# A nanobody against glyoxalase from Arcicella

Target sequence: MNRETDIKNIRPILTFEIEAEGELEKFQNEVLRPILKLQHELLKQIFKTYCDKRKGTFYKLSDKDKLIYIDQAVRKDMKFKHYLEGIITGVFTLEEYQNFLKNEEELTKRMVNLLVQRLQSGV

Starting nanobody, numbered sequentially along the chain: QLQLQESGPGLVKPSETLSLTCTVSGGSVSDSKYYWGWIRQPPGKGLEWIGHILGPVITYYNPSLENRVTISVDTSKNQFSLKLSSVTAADTAVYYCARADRKEPDAELIEGWYRGQGTLVTVSS

Structure prediction before any mutation:
Amino acid sequence: MNRETDIKNIRPILTFEIEAEGELEKFQNEVLRPILKLQHELLKQIFKTYCDKRKGTFYKLSDKDKLIYIDQAVRKDMKFKHYLEGIITGVFTLEEYQNFLKNEEELTKRMVNLLVQRLQSGV
Amino acid sequence: QLQLQESGPGLVKPSETLSLTCTVSGGSVSDSKYYWGWIRQPPGKGLEWIGHILGPVITYYNPSLENRVTISVDTSKNQFSLKLSSVTAADTAVYYCARADRKEPDAELIEGWYRGQGTLVTVSS
Repeated sequence: MNRETDIKNIRPILTFEIEAEGELEKFQNEVLRPILKLQHELLKQIFKTYCDKRKGTFYKLSDKDKLIYIDQAVRKDMKFKHYLEGIITGVFTLEEYQNFLKNEEELTKRMVNLLVQRLQSGV
Repeated sequence: QLQLQESGPGLVKPSETLSLTCTVSGGSVSDSKYYWGWIRQPPGKGLEWIGHILGPVITYYNPSLENRVTISVDTSKNQFSLKLSSVTAADTAVYYCARADRKEPDAELIEGWYRGQGTLVTVSS
């Protein structure tokens, strides 16, 4: 077993009609987006469990308030945020993790934005 | 029937603020089913997401631009706008307003967004 090869083989291949500009956009498109797509169904179940453990308050909200709830849960609940970040970074190759660290602050912001968007797509 | 129409100056001087407005017809900027946003394409280069609105309350920005960009909405005119401060020649691009269906799992792929015709903004002395 080769972890680096196997990790890349399980991720979906995304095709882009127009190539990304710059190192950060390239990392986002080639690493973050494929992993988010790979993890999509798992992320939905994780969020369902998150909501269920909080008395299901989420389910009673309007669509607008559900979108706000998701944004706040991912950005302000630090335990949940770090849990979700680990699900994404856990599928990086070692080289990708080292590249992530070179621009960690901005790539973390991009990862969190994509997580929020991914969960909001279910509303 | 959806139409997105960009308007604003085609020429902006360095260090000034680029300002564009998107007028929406055949849809509502308050409709939280959709992302309403701005995308740009520098000459000979790829598309770059600038930012978007999800409902009138939540706005998301490209982290590379977030310190210079403001996107706002005017629901009474069914418009949303872009302001990009402290421009340089690197900000010369065709600017598009755009819409995406938030419920599509691949909505973050900006190549698939519905775009207006675009407006060239040149940053030049």

Every structure and effect described here is a computed prediction, not a measurement.

## The CDR3 loop

Q: The binder's K103 only grazes target S121 and V123. Does the K103G swap improve predicted binding?

A: No, it is neither better nor worse, so the starting design remains the parent sequence. Glycine just brushes target S121, and the lysine side chain probably contributes little.

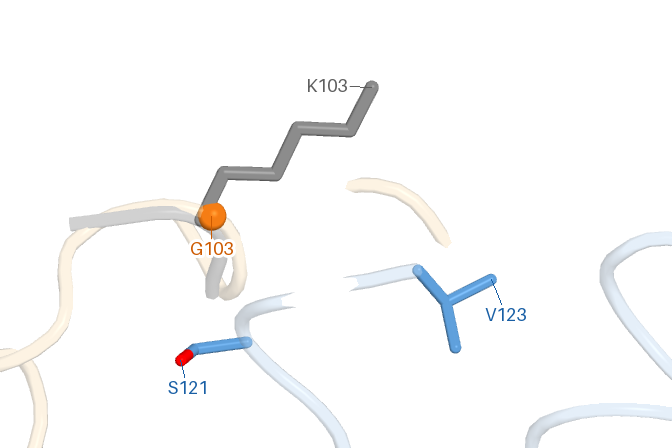
K103G beside target S121 and V123, with the old side chain in gray, the new residue in orange and the target's residues in blue. Only one of the repeated predictions is pictured each time, with dashes for its possible hydrogen bonds; the text counts only contacts that most of the models share.

Q: The binder's R102 rests against target L67 and Q120 and hydrogen-bonds to the backbone of Q120 and V123. Does R102F affect binding?

A: It seems to: predicted binding weakens. Phenylalanine lies against target L67, Q120 and S121 but cannot make either hydrogen bond. Binder K103 picks up a bond to the V123 backbone, which apparently does not compensate.

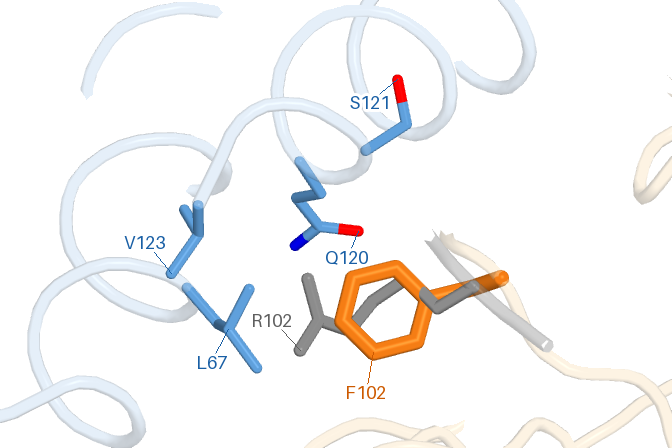
R102F with target L67, Q120, S121 and V123.

Q: Could R102K, which keeps a positive charge by the same target backbone, boost predicted affinity?

A: No, it likely reduces it. Lysine preserves the packing and the bond to target V123 but loses the one to Q120, and binder P105 loses its bond to target R118. A single amine probably cannot bridge two backbone sites as arginine's broad guanidinium group does.

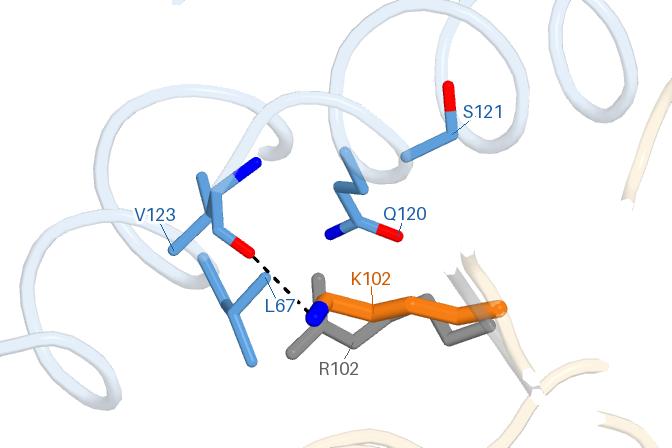
R102K with target L67, Q120, S121 and V123.

Q: The binder's P105 hydrogen-bonds through its backbone to target R118. How does P105I change binding?

A: It leaves predicted binding as is. Isoleucine hardly reaches R118 and the hydrogen bond disappears, suggesting that this bond matters little.

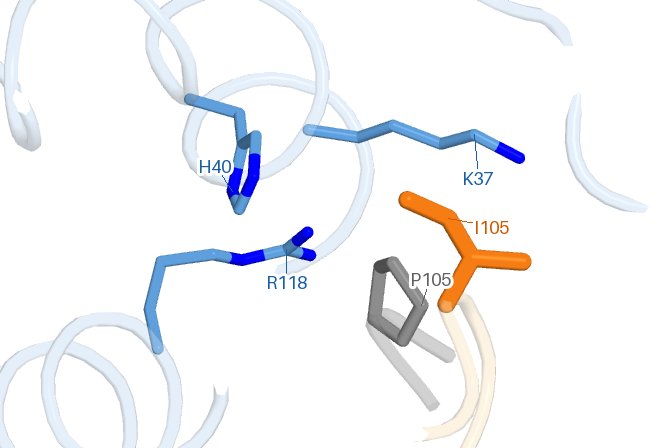
P105I near target K37, H40 and R118.

Q: Would the nanobody bind better or worse after R102L, which puts an aliphatic side chain where arginine meets target L67, Q120 and V123?

A: Worse, according to the prediction. Leucine still touches L67 and Q120, and binder Y35 gains a hydrogen bond to Q120. Both of arginine's bonds to the target backbone are gone, however, which is the likely cost.

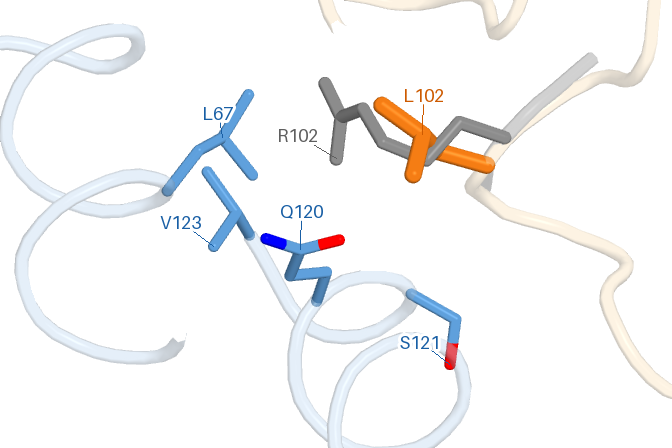
R102L with target L67, Q120, S121 and V123.

Q: The binder's E111 leans on target F16. How does E111M affect the favourability of binding?

A: It is predicted to be unaffected, and the parent sequence is still the starting design. Methionine settles on target I18 instead, perhaps trading one modest contact for another.

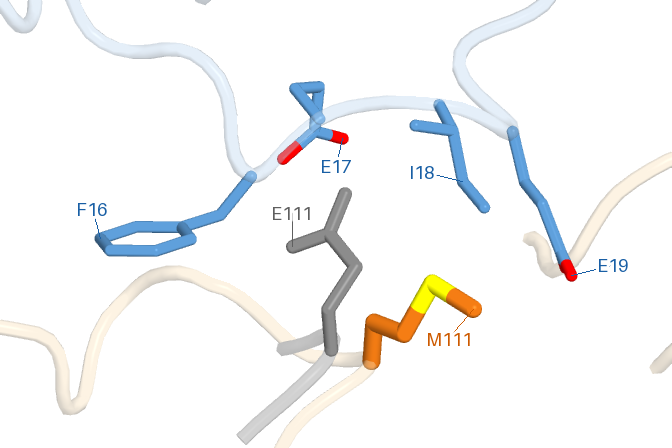
E111M beside target F16, E17, I18 and E19.

## The target helix around L67 and I68

Q: The binder's S32, in CDR1, scarcely reaches target L67. Is S32V an improvement?

A: Yes, predicted binding improves, and S32V joins the parent sequence. Valine packs against L67, and its branched hydrocarbon side chain probably suits that leucine better than a small, polar serine does.

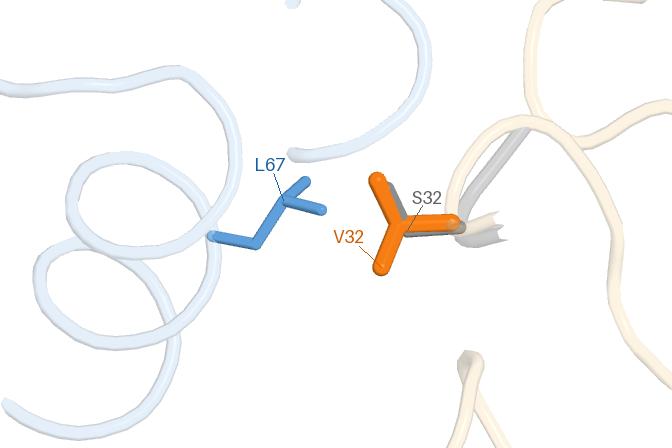
S32V beside target L67.

Q: The binder's V57, in CDR2, sits against target K64 and I68. Does V57S make a difference?

A: It appears to: modelled binding weakens, so valine stays. Serine loses the contact with K64 and only skims I68, likely leaving too little nonpolar surface against this helix.

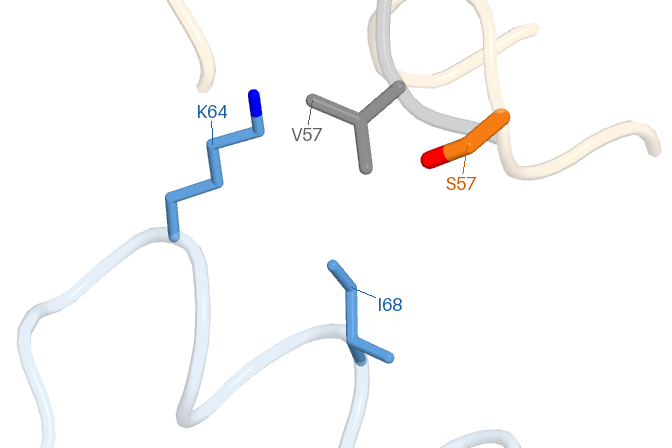
V57S beside target K64 and I68.

## Across the CDR3 and CDR2 contacts

Q: The binder's I110, in CDR3, has no consistent contact with the target. Could I110G raise predicted affinity?

A: Yes, it likely does, and the parent sequence now carries S32V/I110G. Glycine only brushes target I18, so its own contacts do not explain the gain. Elsewhere, binder P105 now packs against target R118 and S121, and binder L47 against target I18. Some polar links are lost, including the salt bridge from binder D106 to target K37. Glycine's flexibility may let the loop settle differently.

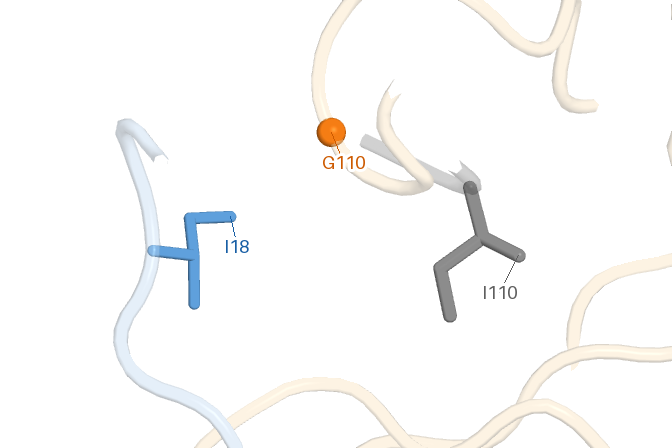
I110G near target I18, with the old binder laid onto the new pose.

Q: The binder's Y60, in CDR2, hydrogen-bonds to target D71 and Q120 and lies against R75 and V116. What does Y60R do to binding?

A: Predicted binding stays level, and the swap is not kept. Arginine loses both hydrogen bonds and rests against target R75, close to a like charge. That this costs so little suggests tyrosine's hydrogen bonds bring little net benefit.

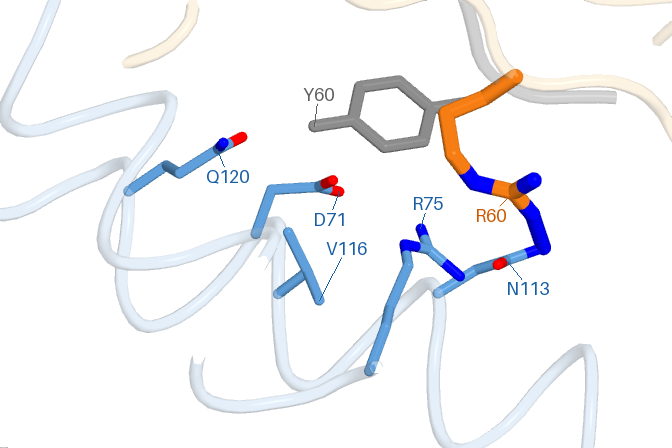
Y60R among target D71, R75, N113, V116 and Q120.

Q: Binder R102 still touches target L67 and bonds to the backbone of Q120 and V123. Would binding be better or worse after R102Y?

A: Far worse, the prediction says. Tyrosine contacts target L67, Q120 and S121 and keeps the V123 bond, but like every replacement tried here it misses the Q120 backbone. Binder V32, Y35 and Y60 also lose interactions with target L67, Q120 and D71, respectively, so the bulky ring may disturb its neighbours.

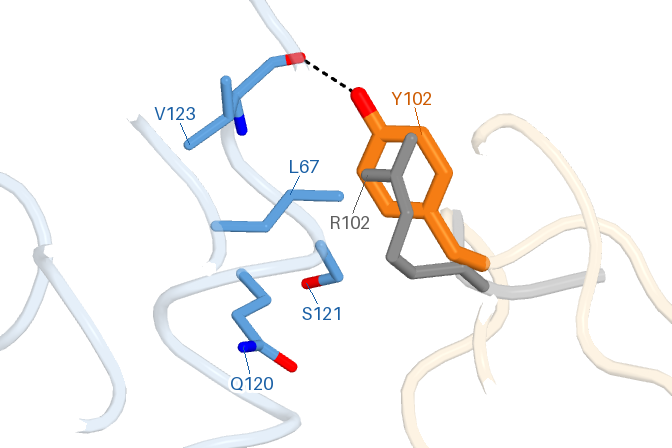
R102Y with target L67, Q120, S121 and V123.

Q: Binder K103 remains at the fringe of target S121 and V123. Does K103L make binding more or less favourable?

A: Neither, as computed, so lysine stays. Leucine makes the same glancing contacts, and a few hydrogen bonds elsewhere drop out with no evident cost. As in the glycine round, this side chain seems to matter little.

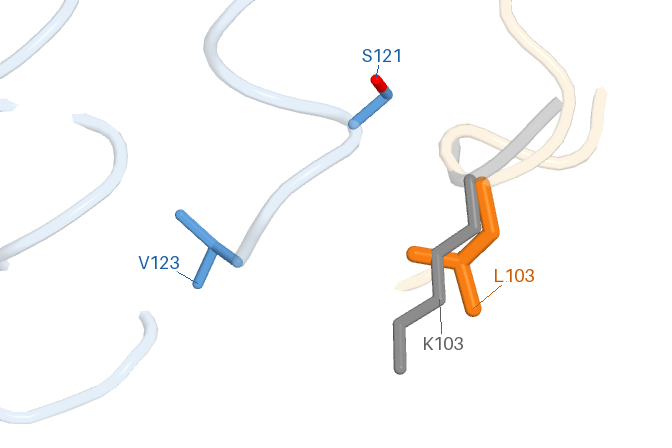
K103L beside target S121 and V123.

Q: In the current parent sequence, binder E111 lies against target E17, another negative charge. Does E111Y represent an improvement?

A: No, predicted binding is about the same, and the swap is left out. Tyrosine removes that charge pairing and hydrogen-bonds to target E25, while binder L47 gains backbone bonds to target E19 and E21. Binder Y60 loses its bond to target D71, but the contacts do not explain why the gains bring no benefit.

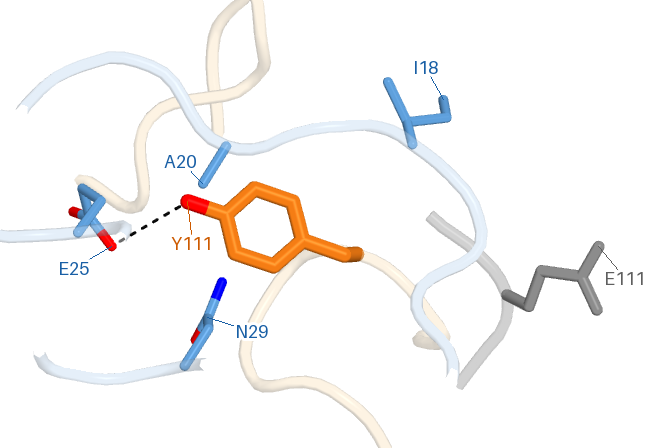
E111Y near target I18, A20, E25 and N29, with the old binder laid onto the new pose.

Q: The binder's L54, in CDR2, rests on target L67. Does L54N affect binding?

A: It doesn't appear to in the prediction, and leucine is retained. Asparagine hardly meets L67, but binder I58 shifts from target I68 to L67, and binder H52 gains a hydrogen bond to target Q117. These adjustments may offset the lost packing.

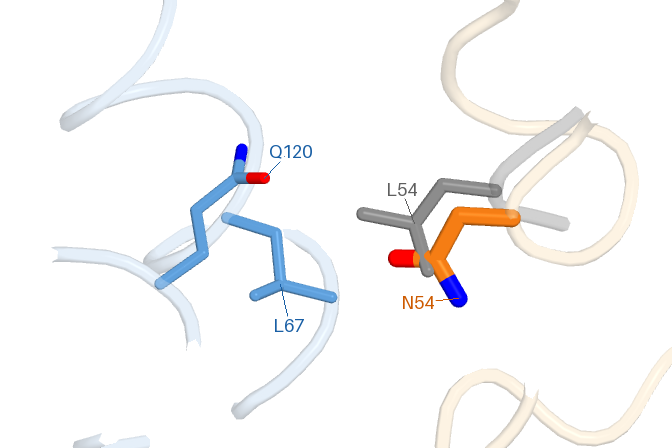
L54N near target L67 and Q120.

Q: Binder Y60 touches target R75 and V116 and hydrogen-bonds to D71 and Q120. Could Y60F, which removes its hydroxyl, boost predicted affinity?

A: Yes, it likely boosts binding, and Y60F is carried forward. Phenylalanine gives up both hydrogen bonds and packs along target N113, V116 and Q117. Binder H52 gains a bond to Q117, and binder I58 gains contact with target L67. With no hydroxyl to satisfy, the ring may be free to fit this helix more closely.

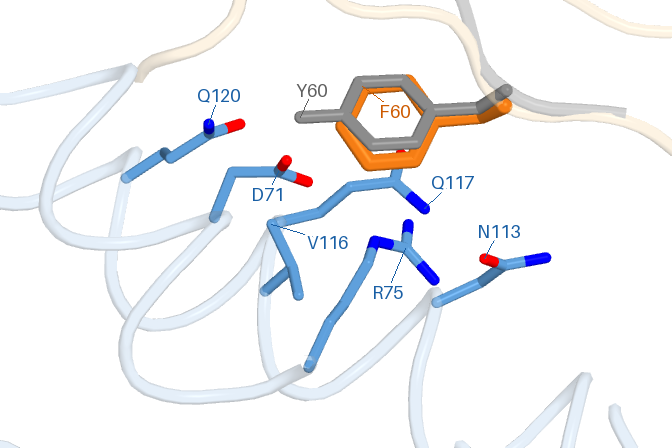
Y60F among target D71, R75, N113, V116, Q117 and Q120.

## The whole interface

The best design carries S32V/Y60F/I110G and is predicted to bind far better than the start.

Final sequence: QLQLQESGPGLVKPSETLSLTCTVSGGSVSDVKYYWGWIRQPPGKGLEWIGHILGPVITFYNPSLENRVTISVDTSKNQFSLKLSSVTAADTAVYYCARADRKEPDAELGEGWYRGQGTLVTVSS

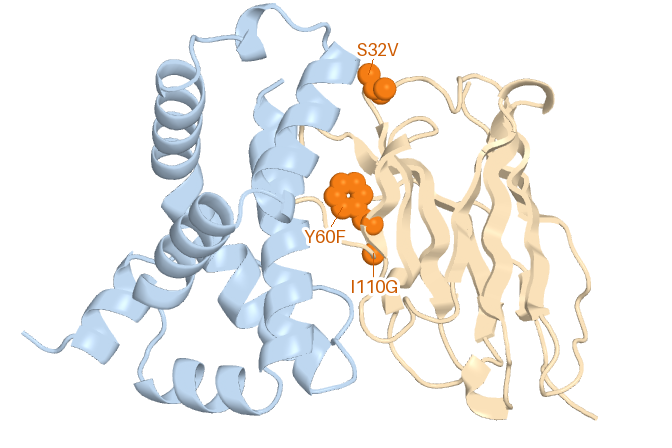
The final complex, with the target in pale blue, the binder in pale orange and the S32V/Y60F/I110G positions as orange spheres.

The predictions favor arginine at binder position 102, the only residue tried there that bonds to the backbone of both target Q120 and V123. They also favor nonpolar side chains against the target's helices: valine at 32 for target L67, valine at 57 for I68, and phenylalanine at 60 for N113, V116 and Q117. Glycine is preferred to isoleucine at binder position 110, perhaps for the loop shape it allows.

Binder positions 54, 103, 105 and 111 tolerate the swaps tried without gaining from them. The framework residues N62, S64 and E66 make polar contacts with a target patch of E25, E106, K109 and R110, though no round tests their importance. The changes to avoid, on these predictions, are serine at binder position 57 and the replacement of R102, even by lysine.